Side-chain changes in an antibody Fv modelled against ribosomal protein bS6

The target was small ribosomal subunit protein bS6 from Planctomycetota: MTTTEIRNGKYEAMFLFPQAASADLTAAIDHIKECLSKGDATLCSLVKWDERRLAYDVKGNKRGVYFLTRFTADTRKVKEIERDCRLSEKMLRALIVRNDELTDEQMSNVEAAQRTADEVKLREDAPATSEE

The starting Fv, with VH and VL each numbered sequentially, was: VH: QVQLTESGPGLVAPSQSLSITCTVSGFSLTSSAVHWVRQPPGKGLEWLVVIYSSGRTYYNSALKSRLSISKDNSKSQVFLKMNSLQTDDTAMYYCARSSAMDYWGQGTTLTVSS VL: DIELTQSPATLSVTPGDSVSLSCRASQSVYMNLHWYQQKSHESPRLLIKYTNTLASGIPSRFSGSGSGTDFTLSINSVETEDFGMYFCQQNPTNTGTFGGGTKLEIK

The two are predicted to dock like this:
């Protein structure tokens, strides 16, 4: 008898869009959900992180809009999600990280997802906050 | 302004096929998903299918064998086909934009009757 | 499949009353719960998206709350224009079901 492997993993993802996406957040969210659909993902939480100055130009953009999401997906299909994000003409960057230590409550907690995004953002661009 | 408008044949006999069109304006089919939802007279809403901007589609599993969806981005049109119509397919058929369905068409009525 | 159960089926009120409409899911839909209003002979209209976010152009007397399996739409001081049907919908994945609806009618 073999132990049944858990197929679904818990993921956090940060999606970066051009600043212009702030004019139509519905389209950006639709695109995120479309990319997630490649892995039959279940979206647990989504928060618009903020509009931020980028550390360097990304595809000609100096500012962007970040979304932080938490989702579950078949671990074998996540590479399809990553490929869709990489080939996207609409988003600038995606970072998908597996984190099975998240509780179900944390997966759906918009405030906790927001706080995590804030913590990651501060760590990545602390020296990039101008004037400090 | 975002608008969606459904058009269809109105009356169809049982066992035949339905083809209805959603024409959109005020947004591009390359930017947003489109859903089809139906409502039998005096009853609730039933989700049928989505087509994403990329052309990927997902169907209500109970109806998948009878449904197909496609689109023409250049004409701003989404097409729904349904085969093997039965009288209980009589309903108002709506198209709606995006996953949260923030804009709906006015609907088109389909009656399936002998 | 995830089932949504709305209660009550019918709610009769006088303009000015405050009301709450319930939507319960058979399993967690996280925050993926949306509310729609449908007046007689009209298309549905989005009221609340993602549990508690007011849709554009919707009056602040509408609010949503809940998470997981239990969700509530609240209307403070019902106005005559608010009478009609109210539906919840879930879509944590690509496919989503609607609840059976609650009819809000004048007493």
């Amino acid at each position: 008898m073999t132990t049944t492997e858990i197929r679904n993993g818990k993921y956090e993802a940060m999606f970066l869009f051009p600043q212009a996406a702030s004019a139509d957040l519905t389209a950006a969210i639709d695109h995120i959900k479309e990319c997630l659909s490649k892995g039959d993902a279940t979206l647990c939480s989504l928060v618009k992180w903020d509009e931020r100055r980028l550390a360097y130009d990304v595809k000609g953009n100096k500012r962007g809009v970040y979304f932080l999401t938490r989702f579950t997906a078949d671990t074998r299909k996540v590479k399809e999600i990553e490929r869709d994000c990489r080939l996207s003409e609409k988003m600038l960057r995606a970072l998908i990280v597996r984190n099975d230590e998240l509780t179900d409550e944390q997966m759906s907690n918009v405030e906790a997802a927001q706080r995590t995004a804030d913590e990651v953002k501060l760590r990545e661009d602390a020296p990039a906050t101008s004037e400090e | 302004q975002v608008q969606l408008t459904e058009s269809g044949p109105g009356l169809v006999a049982p066992s035949q096929s339905l083809s209805i069109t959603c024409t959109v304006s005020g947004f591009s089919l390359t930017s947003s998903a489109v859903h089809w939802v139906r409502q039998p007279p005096g009853k609730g809403l039933e989700w049928l299918v989505v087509i994403y901007s990329s052309g990927r589609t997902y169907y209500n599993s109970a109806l998948k064998s009878r449904l197909s969806i496609s689109k023409d981005n250049s004409k701003s049109q989404v097409f729904l086909k349904m085969n093997s119509l039965q009288t209980d397919d009589t309903a108002m058929y709506y198209c709606a934009r995006s996953s949260a369905m923030d804009y709906w068409g006015q609907g088109t009525t389909l009656t399936v009757s002998s | 499949d995830i089932e949504l159960t709305q209660s009550p089926a019918t709610l009769s009120v006088t303009p000015g009353d405050s009301v709450s409409l319930s939507c319960r899911a058979s399993q967690s839909v996280y925050m993926n719960l949306h509310w729609y209003q449908q007046k007689s002979h009209e298309s549905p209209r989005l009221l609340i998206k993602y549990t508690n976010t007011l849709a554009s152009g919707i009056p602040s007397r509408f609010s949503g709350s809940g998470s997981g399996t239990d969700f509530t739409l609240s209307i403070n001081s019902v106005e005559t224009e608010d009478f009609g049907m109210y539906f919840c919908q879930q879509n944590p994945t690509n496919t989503g079901t609607f609840g059976g609806g609650t009819k809000l009618e004048i007493k």

All structures and binding outcomes described here were computed, and none was measured.

The first trial made VH R56E/S98D. Arg56, in CDR-H2, lay close to the like charge of target Lys38, and Ser98, in CDR-H3, only grazed target Thr26 and Asp30. The variant came out far behind the starting design in the prediction and could not be placed reliably on the target. Although Glu56 might have complemented Lys38, Asp98 may have been repelled by Asp30; the two effects could not be separated.

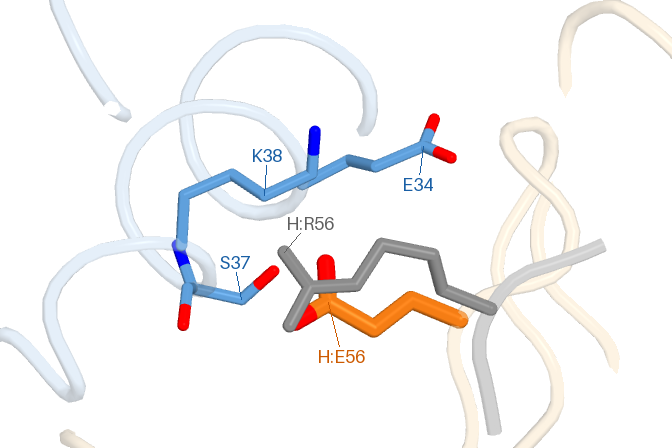
VH R56E, overlaid on the earlier pose near target Glu34, Ser37 and Lys38, with the old side chain gray, the new one orange and target residues blue. Here and below, any dashes link polar atoms that lie close in one sampled model; the description keeps to bonds found in a majority of the models.

The second trial, VH Y52K, replaced a CDR-H2 tyrosine that packed against Glu34 on a target helix. The result was a large predicted loss, with no dependable binding position. Lysine could in principle pair with glutamate, but a flexible, charged chain was apparently a poor substitute for the broad ring.

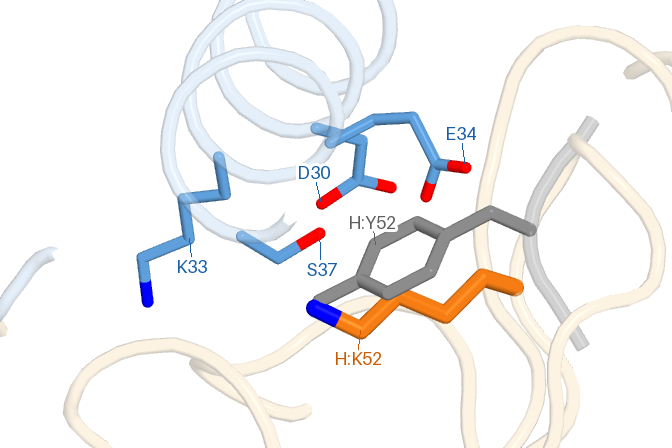
VH Y52K beside target Asp30, Lys33, Glu34 and Ser37.

In the third trial, VH Y52H exchanged the same tyrosine on target Glu34 for a smaller ring. This too fell far behind in the prediction, and the complex was uncertain. Aromatic character alone seemed insufficient, perhaps because histidine lacked the reach of tyrosine.

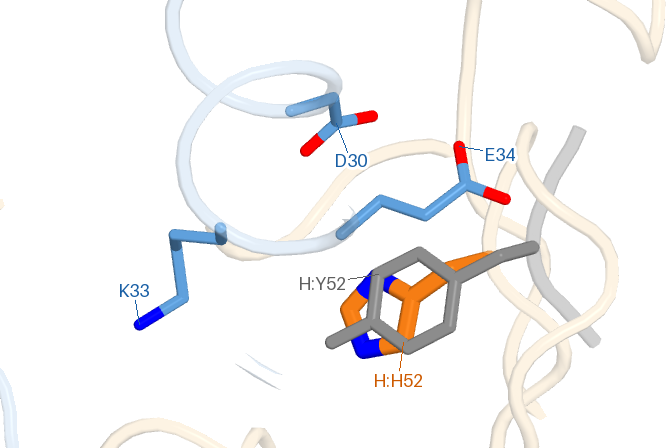
VH Y52H, overlaid on the earlier pose near target Asp30, Lys33 and Glu34.

The fourth trial combined VH Y52F/S99T with VL Y50V/P92W. Besides the Tyr52 contact, this involved VH Ser99, which hydrogen-bonded to target Asp30 and packed on Lys33, and VL Tyr50, which brushed target Ile29 and Lys33. VL Pro92, in CDR-L3, lay against target Thr42 and shared a backbone hydrogen bond with Leu43. A large predicted loss followed, without a credible pose. Tryptophan may have crowded the target strand, but any of the changes could have contributed.

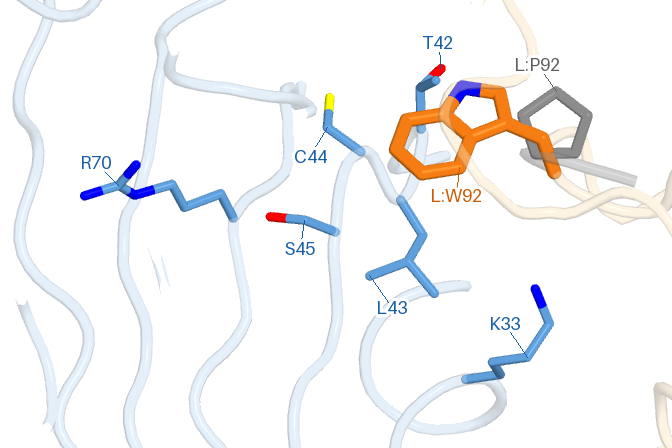
VL P92W, overlaid on the earlier pose near target Lys33 and Thr42 to Ser45.

The fifth trial, VH Y52N, put a small amide in place of the ring resting on target Glu34. It came out far behind in the prediction, again with no reliable placement. Together with the lysine and histidine results, this suggested that polar groups could not replace the packing surface of tyrosine.

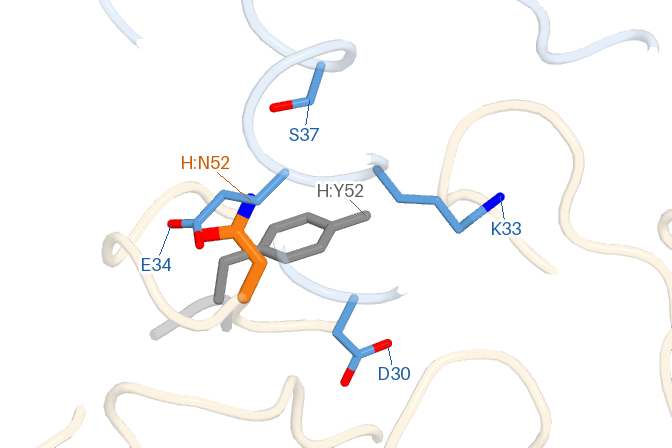
VH Y52N, overlaid on the earlier pose near target Asp30, Lys33, Glu34 and Ser37.

The sixth trial paired VH S99R with VL N32E. Ser99 hydrogen-bonded to target Asp30, and Asn32, in CDR-L1, to the backbone of target Leu43. The predicted loss was large, and no convincing complex emerged. Arginine may have been too bulky for the serine's place beside target Lys33, and glutamate lacks asparagine's hydrogen-bond donor, though neither explanation was tested alone.

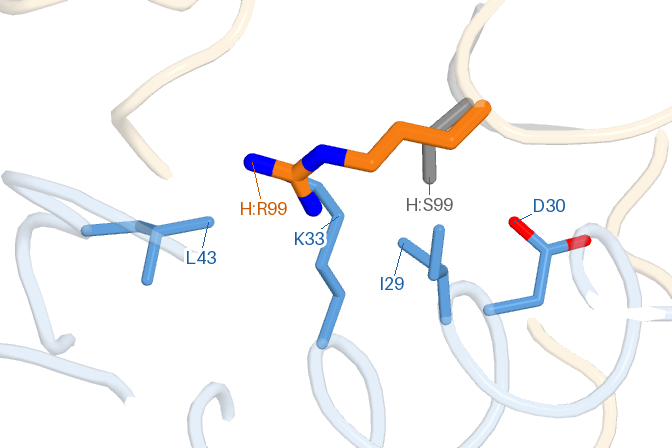
VH S99R, overlaid on the earlier pose near target Ile29, Asp30, Lys33 and Leu43.

The seventh trial made VH S32Y in CDR-H1, where the serine had scarcely reached target Ala27 and Asp30. The variant came out ahead in the prediction and became the current lead. Tyr32 hydrogen-bonded to target Asp24 and packed against Asp24, Thr26 and Ala27. The longer side chain probably helped by bridging a gap that serine had left open.

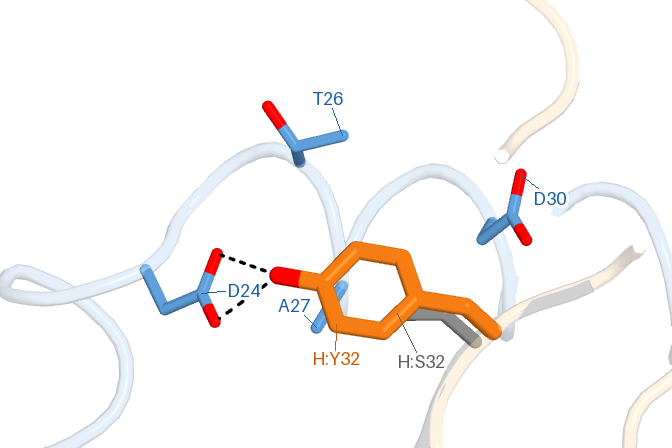
VH S32Y beside target Asp24, Thr26, Ala27 and Asp30.

The eighth trial added VL M31F/P92A. Met31, in CDR-L1, had a backbone hydrogen bond with target Cys44 and packed on Ser108, while Pro92 rested on target Thr42. The pair gave a predicted gain and was carried forward. Phe31 lay across target Leu43, Cys44 and Ser45, and Ala92 hydrogen-bonded through its backbone to Thr42. A flat ring may have suited the strand, and replacing proline freed a backbone amide, but the credit could not be divided. Nearby, VL Tyr30, Asn32 and Lys49 gained contacts with target Ser108, Lys33 and Thr26, respectively. VH Ala33 lost its bond to target Asp30, and VH Tyr52 and VL Thr93 no longer packed on Lys33.

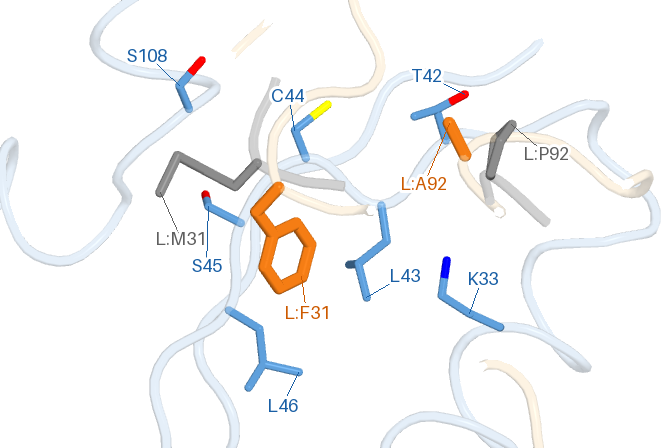
VL M31F/P92A beside target Lys33, Thr42 to Leu46 and Ser108.

The ninth trial made VH T30D and VL F31N. The backbone of Thr30 hydrogen-bonded to target Lys90, and Phe31 covered the target strand from Leu43 to Ser45. The variant trailed the current lead by a wide margin in the prediction, with its position unresolved. Removing the nonpolar ring was a plausible cause, although the aspartate could also have mattered.

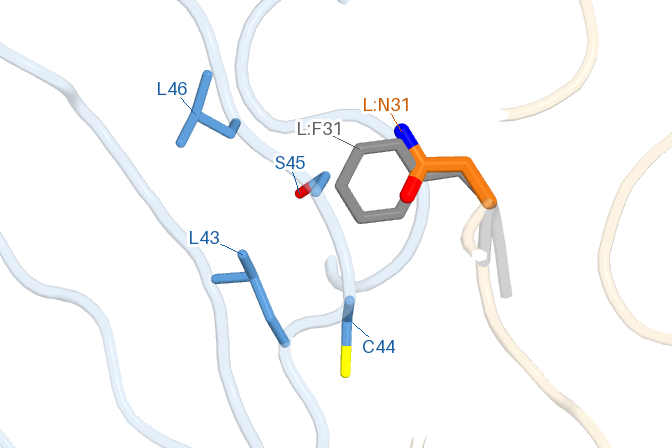
VL F31N, overlaid on the earlier pose near target Leu43 to Leu46.

In the tenth trial, VH Y58S accompanied VL T93Y. Tyr58 packed on target Ser37 and hydrogen-bonded to its side chain and backbone, whereas Thr93 made only glancing contact with target Ala41 and Thr42. This produced a large predicted loss. Ser58 made no lasting contact, and VL Asn91 and Asn94 lost hydrogen bonds to target Lys33 and Ser37. New packing by Tyr93 on target Thr42, and by VH Ser54 on Glu34, apparently did not compensate.

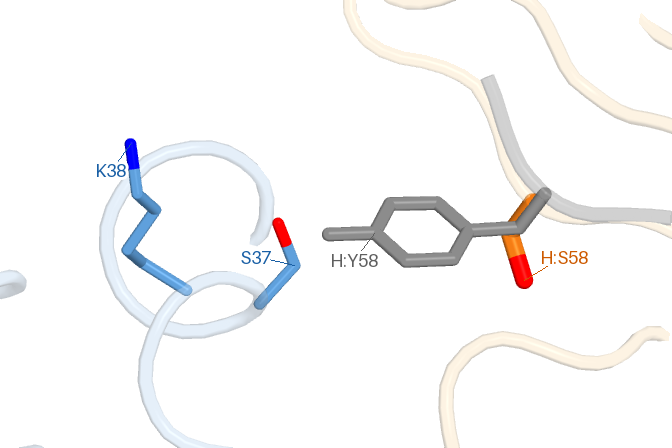
VH Y58S beside target Ser37 and Lys38.

The eleventh trial joined VH Y52W/S53D/R56E to VL N91S. Tyr52 packed on target Glu34, Ser53 hydrogen-bonded to Glu34 and Lys90, and the Asn91 backbone bonded to Lys33. In the current lead, Arg56 hydrogen-bonded to target Glu34 and Ser37, lay against the like-charged Lys38 and formed a salt bridge with Asp84. The variant came out far behind in the prediction, with no trustworthy pose. Adding acids near target Glu34 and Asp84 may have caused repulsion, but the larger ring and VL change could not be excluded.

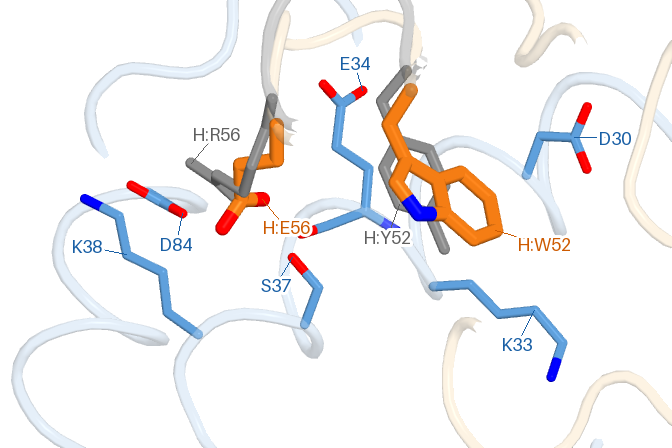
VH Y52W/R56E, overlaid on the earlier pose near target Glu34, Ser37, Lys38 and Asp84.

The twelfth trial made VL N32E/K49W. Asn32 hydrogen-bonded to target Lys33 and the Leu43 backbone, and the framework residue Lys49 to target Thr26. The outcome was a predicted loss. Glu32 formed a salt bridge with target Lys33, Trp49 packed on Thr26 and Ile29, and VL Asn94 gained a bond to Asp40. However, the bonds to Leu43 and Thr26 disappeared, as did the packing of VL Tyr50 on Lys33. These may have been worth more than their replacements.

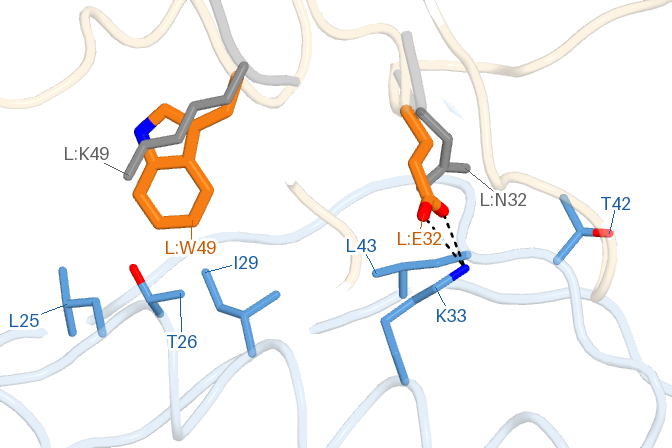
VL N32E/K49W beside target Thr26, Ile29, Lys33 and Leu43.

The thirteenth trial was VH S31R/S53T. Ser31 sat at the fringe of target Ala27 and Lys90, and Ser53 hydrogen-bonded to Glu34 and Lys90. The variant came out about level in the prediction, so the current lead was retained. Arg31 only skimmed Lys90, while Thr53 kept the serine's bonds and added a backbone bond to Glu34. VH Tyr52 also reached target Ser37, but the largely conserved chemistry probably explained the tie.

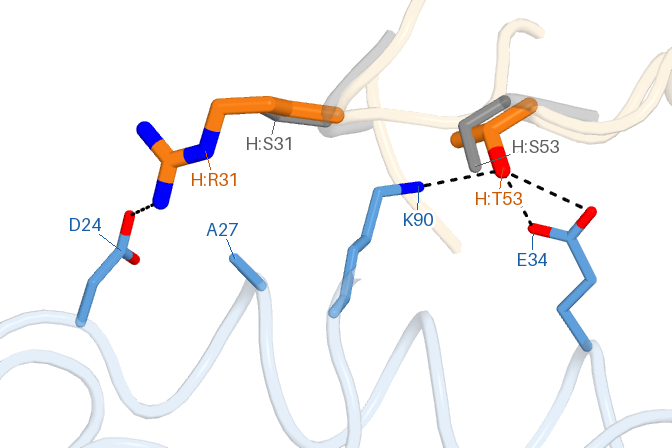
VH S31R/S53T beside target Asp24, Ala27, Glu34 and Lys90.

The fourteenth trial combined VH T30L/Y32S/S53G with VL F31I. Thr30 bonded to target Lys90, Tyr32 engaged Asp24 and Ala27, Ser53 bonded to Glu34 and Lys90, and Phe31 spanned Leu43 to Ser45. A large predicted loss resulted. Leu30 and Ser32 held no stable contacts, Gly53 made just a backbone bond to Glu34, and Ile31 reached Cys44 and Ser45 but not Leu43. Undoing the earlier S32Y gain probably contributed, alongside the other lost contacts.

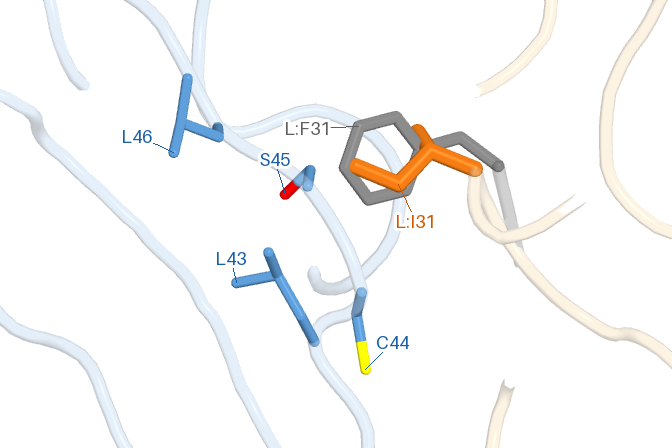
VL F31I beside target Leu43 to Leu46.

The fifteenth trial made VH A33M/S53A/R56F/S98R. Ala33 hardly met target Asp30, and Ser98 only skirted Thr26 and Asp30. Ser53 bonded to target Glu34 and Lys90, and Arg56 had its polar contacts with Glu34, Ser37 and Asp84 next to the positive Lys38. The set came out ahead in the prediction and became the current lead. Arg98 packed against target Asp30 and formed a salt bridge with it, Phe56 packed on Ser37 and Lys38, Ala53 made a backbone bond to Glu34, and Met33 only brushed Glu34. VH Tyr52 gained packing on target Ser37, and VL Lys49 and Tyr50 on Thr26, while VH Thr30 and Tyr32 lost their contacts with Lys90, Asp24 and Ala27. The new salt bridge and relief of repulsion at Lys38 were plausible reasons, but neither was isolated.

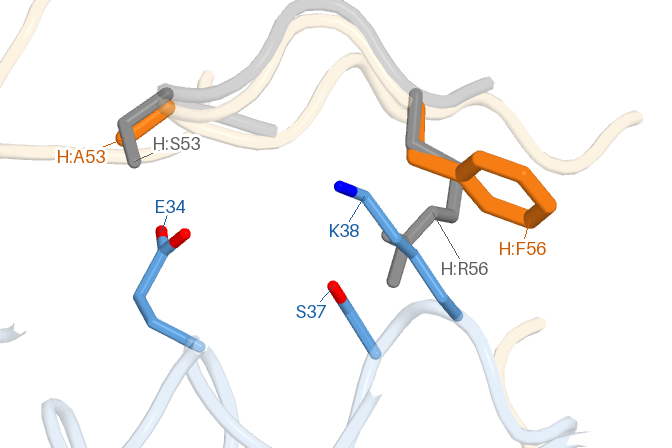
VH S53A/R56F beside target Glu34, Ser37 and Lys38, with the old binder overlaid on the new pose.

This design was the best overall, far ahead of the start in the prediction and with a confidently modelled interface. It carried VH S32Y/A33M/S53A/R56F/S98R and VL M31F/P92A: VH: QVQLTESGPGLVAPSQSLSITCTVSGFSLTSYMVHWVRQPPGKGLEWLVVIYASGFTYYNSALKSRLSISKDNSKSQVFLKMNSLQTDDTAMYYCARRSAMDYWGQGTTLTVSS VL: DIELTQSPATLSVTPGDSVSLSCRASQSVYFNLHWYQQKSHESPRLLIKYTNTLASGIPSRFSGSGSGTDFTLSINSVETEDFGMYFCQQNATNTGTFGGGTKLEIK

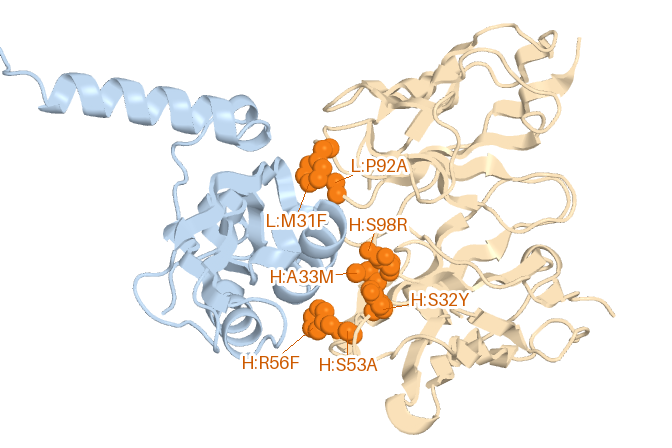
The final complex, with the target pale blue, the binder pale orange and side chains that differ from the start as orange spheres.

Against this target, the predictions favored aromatic packing and charge matched to the helix from Thr26 to Ser37. The clearest preference was for VH Tyr52 on target Glu34, since lysine, histidine and asparagine each gave a large predicted loss alone. VH Tyr32 gave the only gain from a single change, although its contacts later faded. The best design also placed arginine at VH 98 against target Asp30, an uncharged ring at VH 56 beside Lys38, and a small residue at VH 53, whose backbone bonded to Glu34.

Along the target strand from Thr42 to Ser45, the predictions favored rings at VL 30 and 31, an amide at VL 32 and alanine at VL 92. VL Lys49, Tyr50 and Asn91 completed the interface at target Thr26, Ile29 and Lys33. They disfavored variants with acids at VH 53, 56 or 98 or VL 32, and those that removed the rings of VH Tyr58 or VL Phe31, although these warnings all rested on combined changes.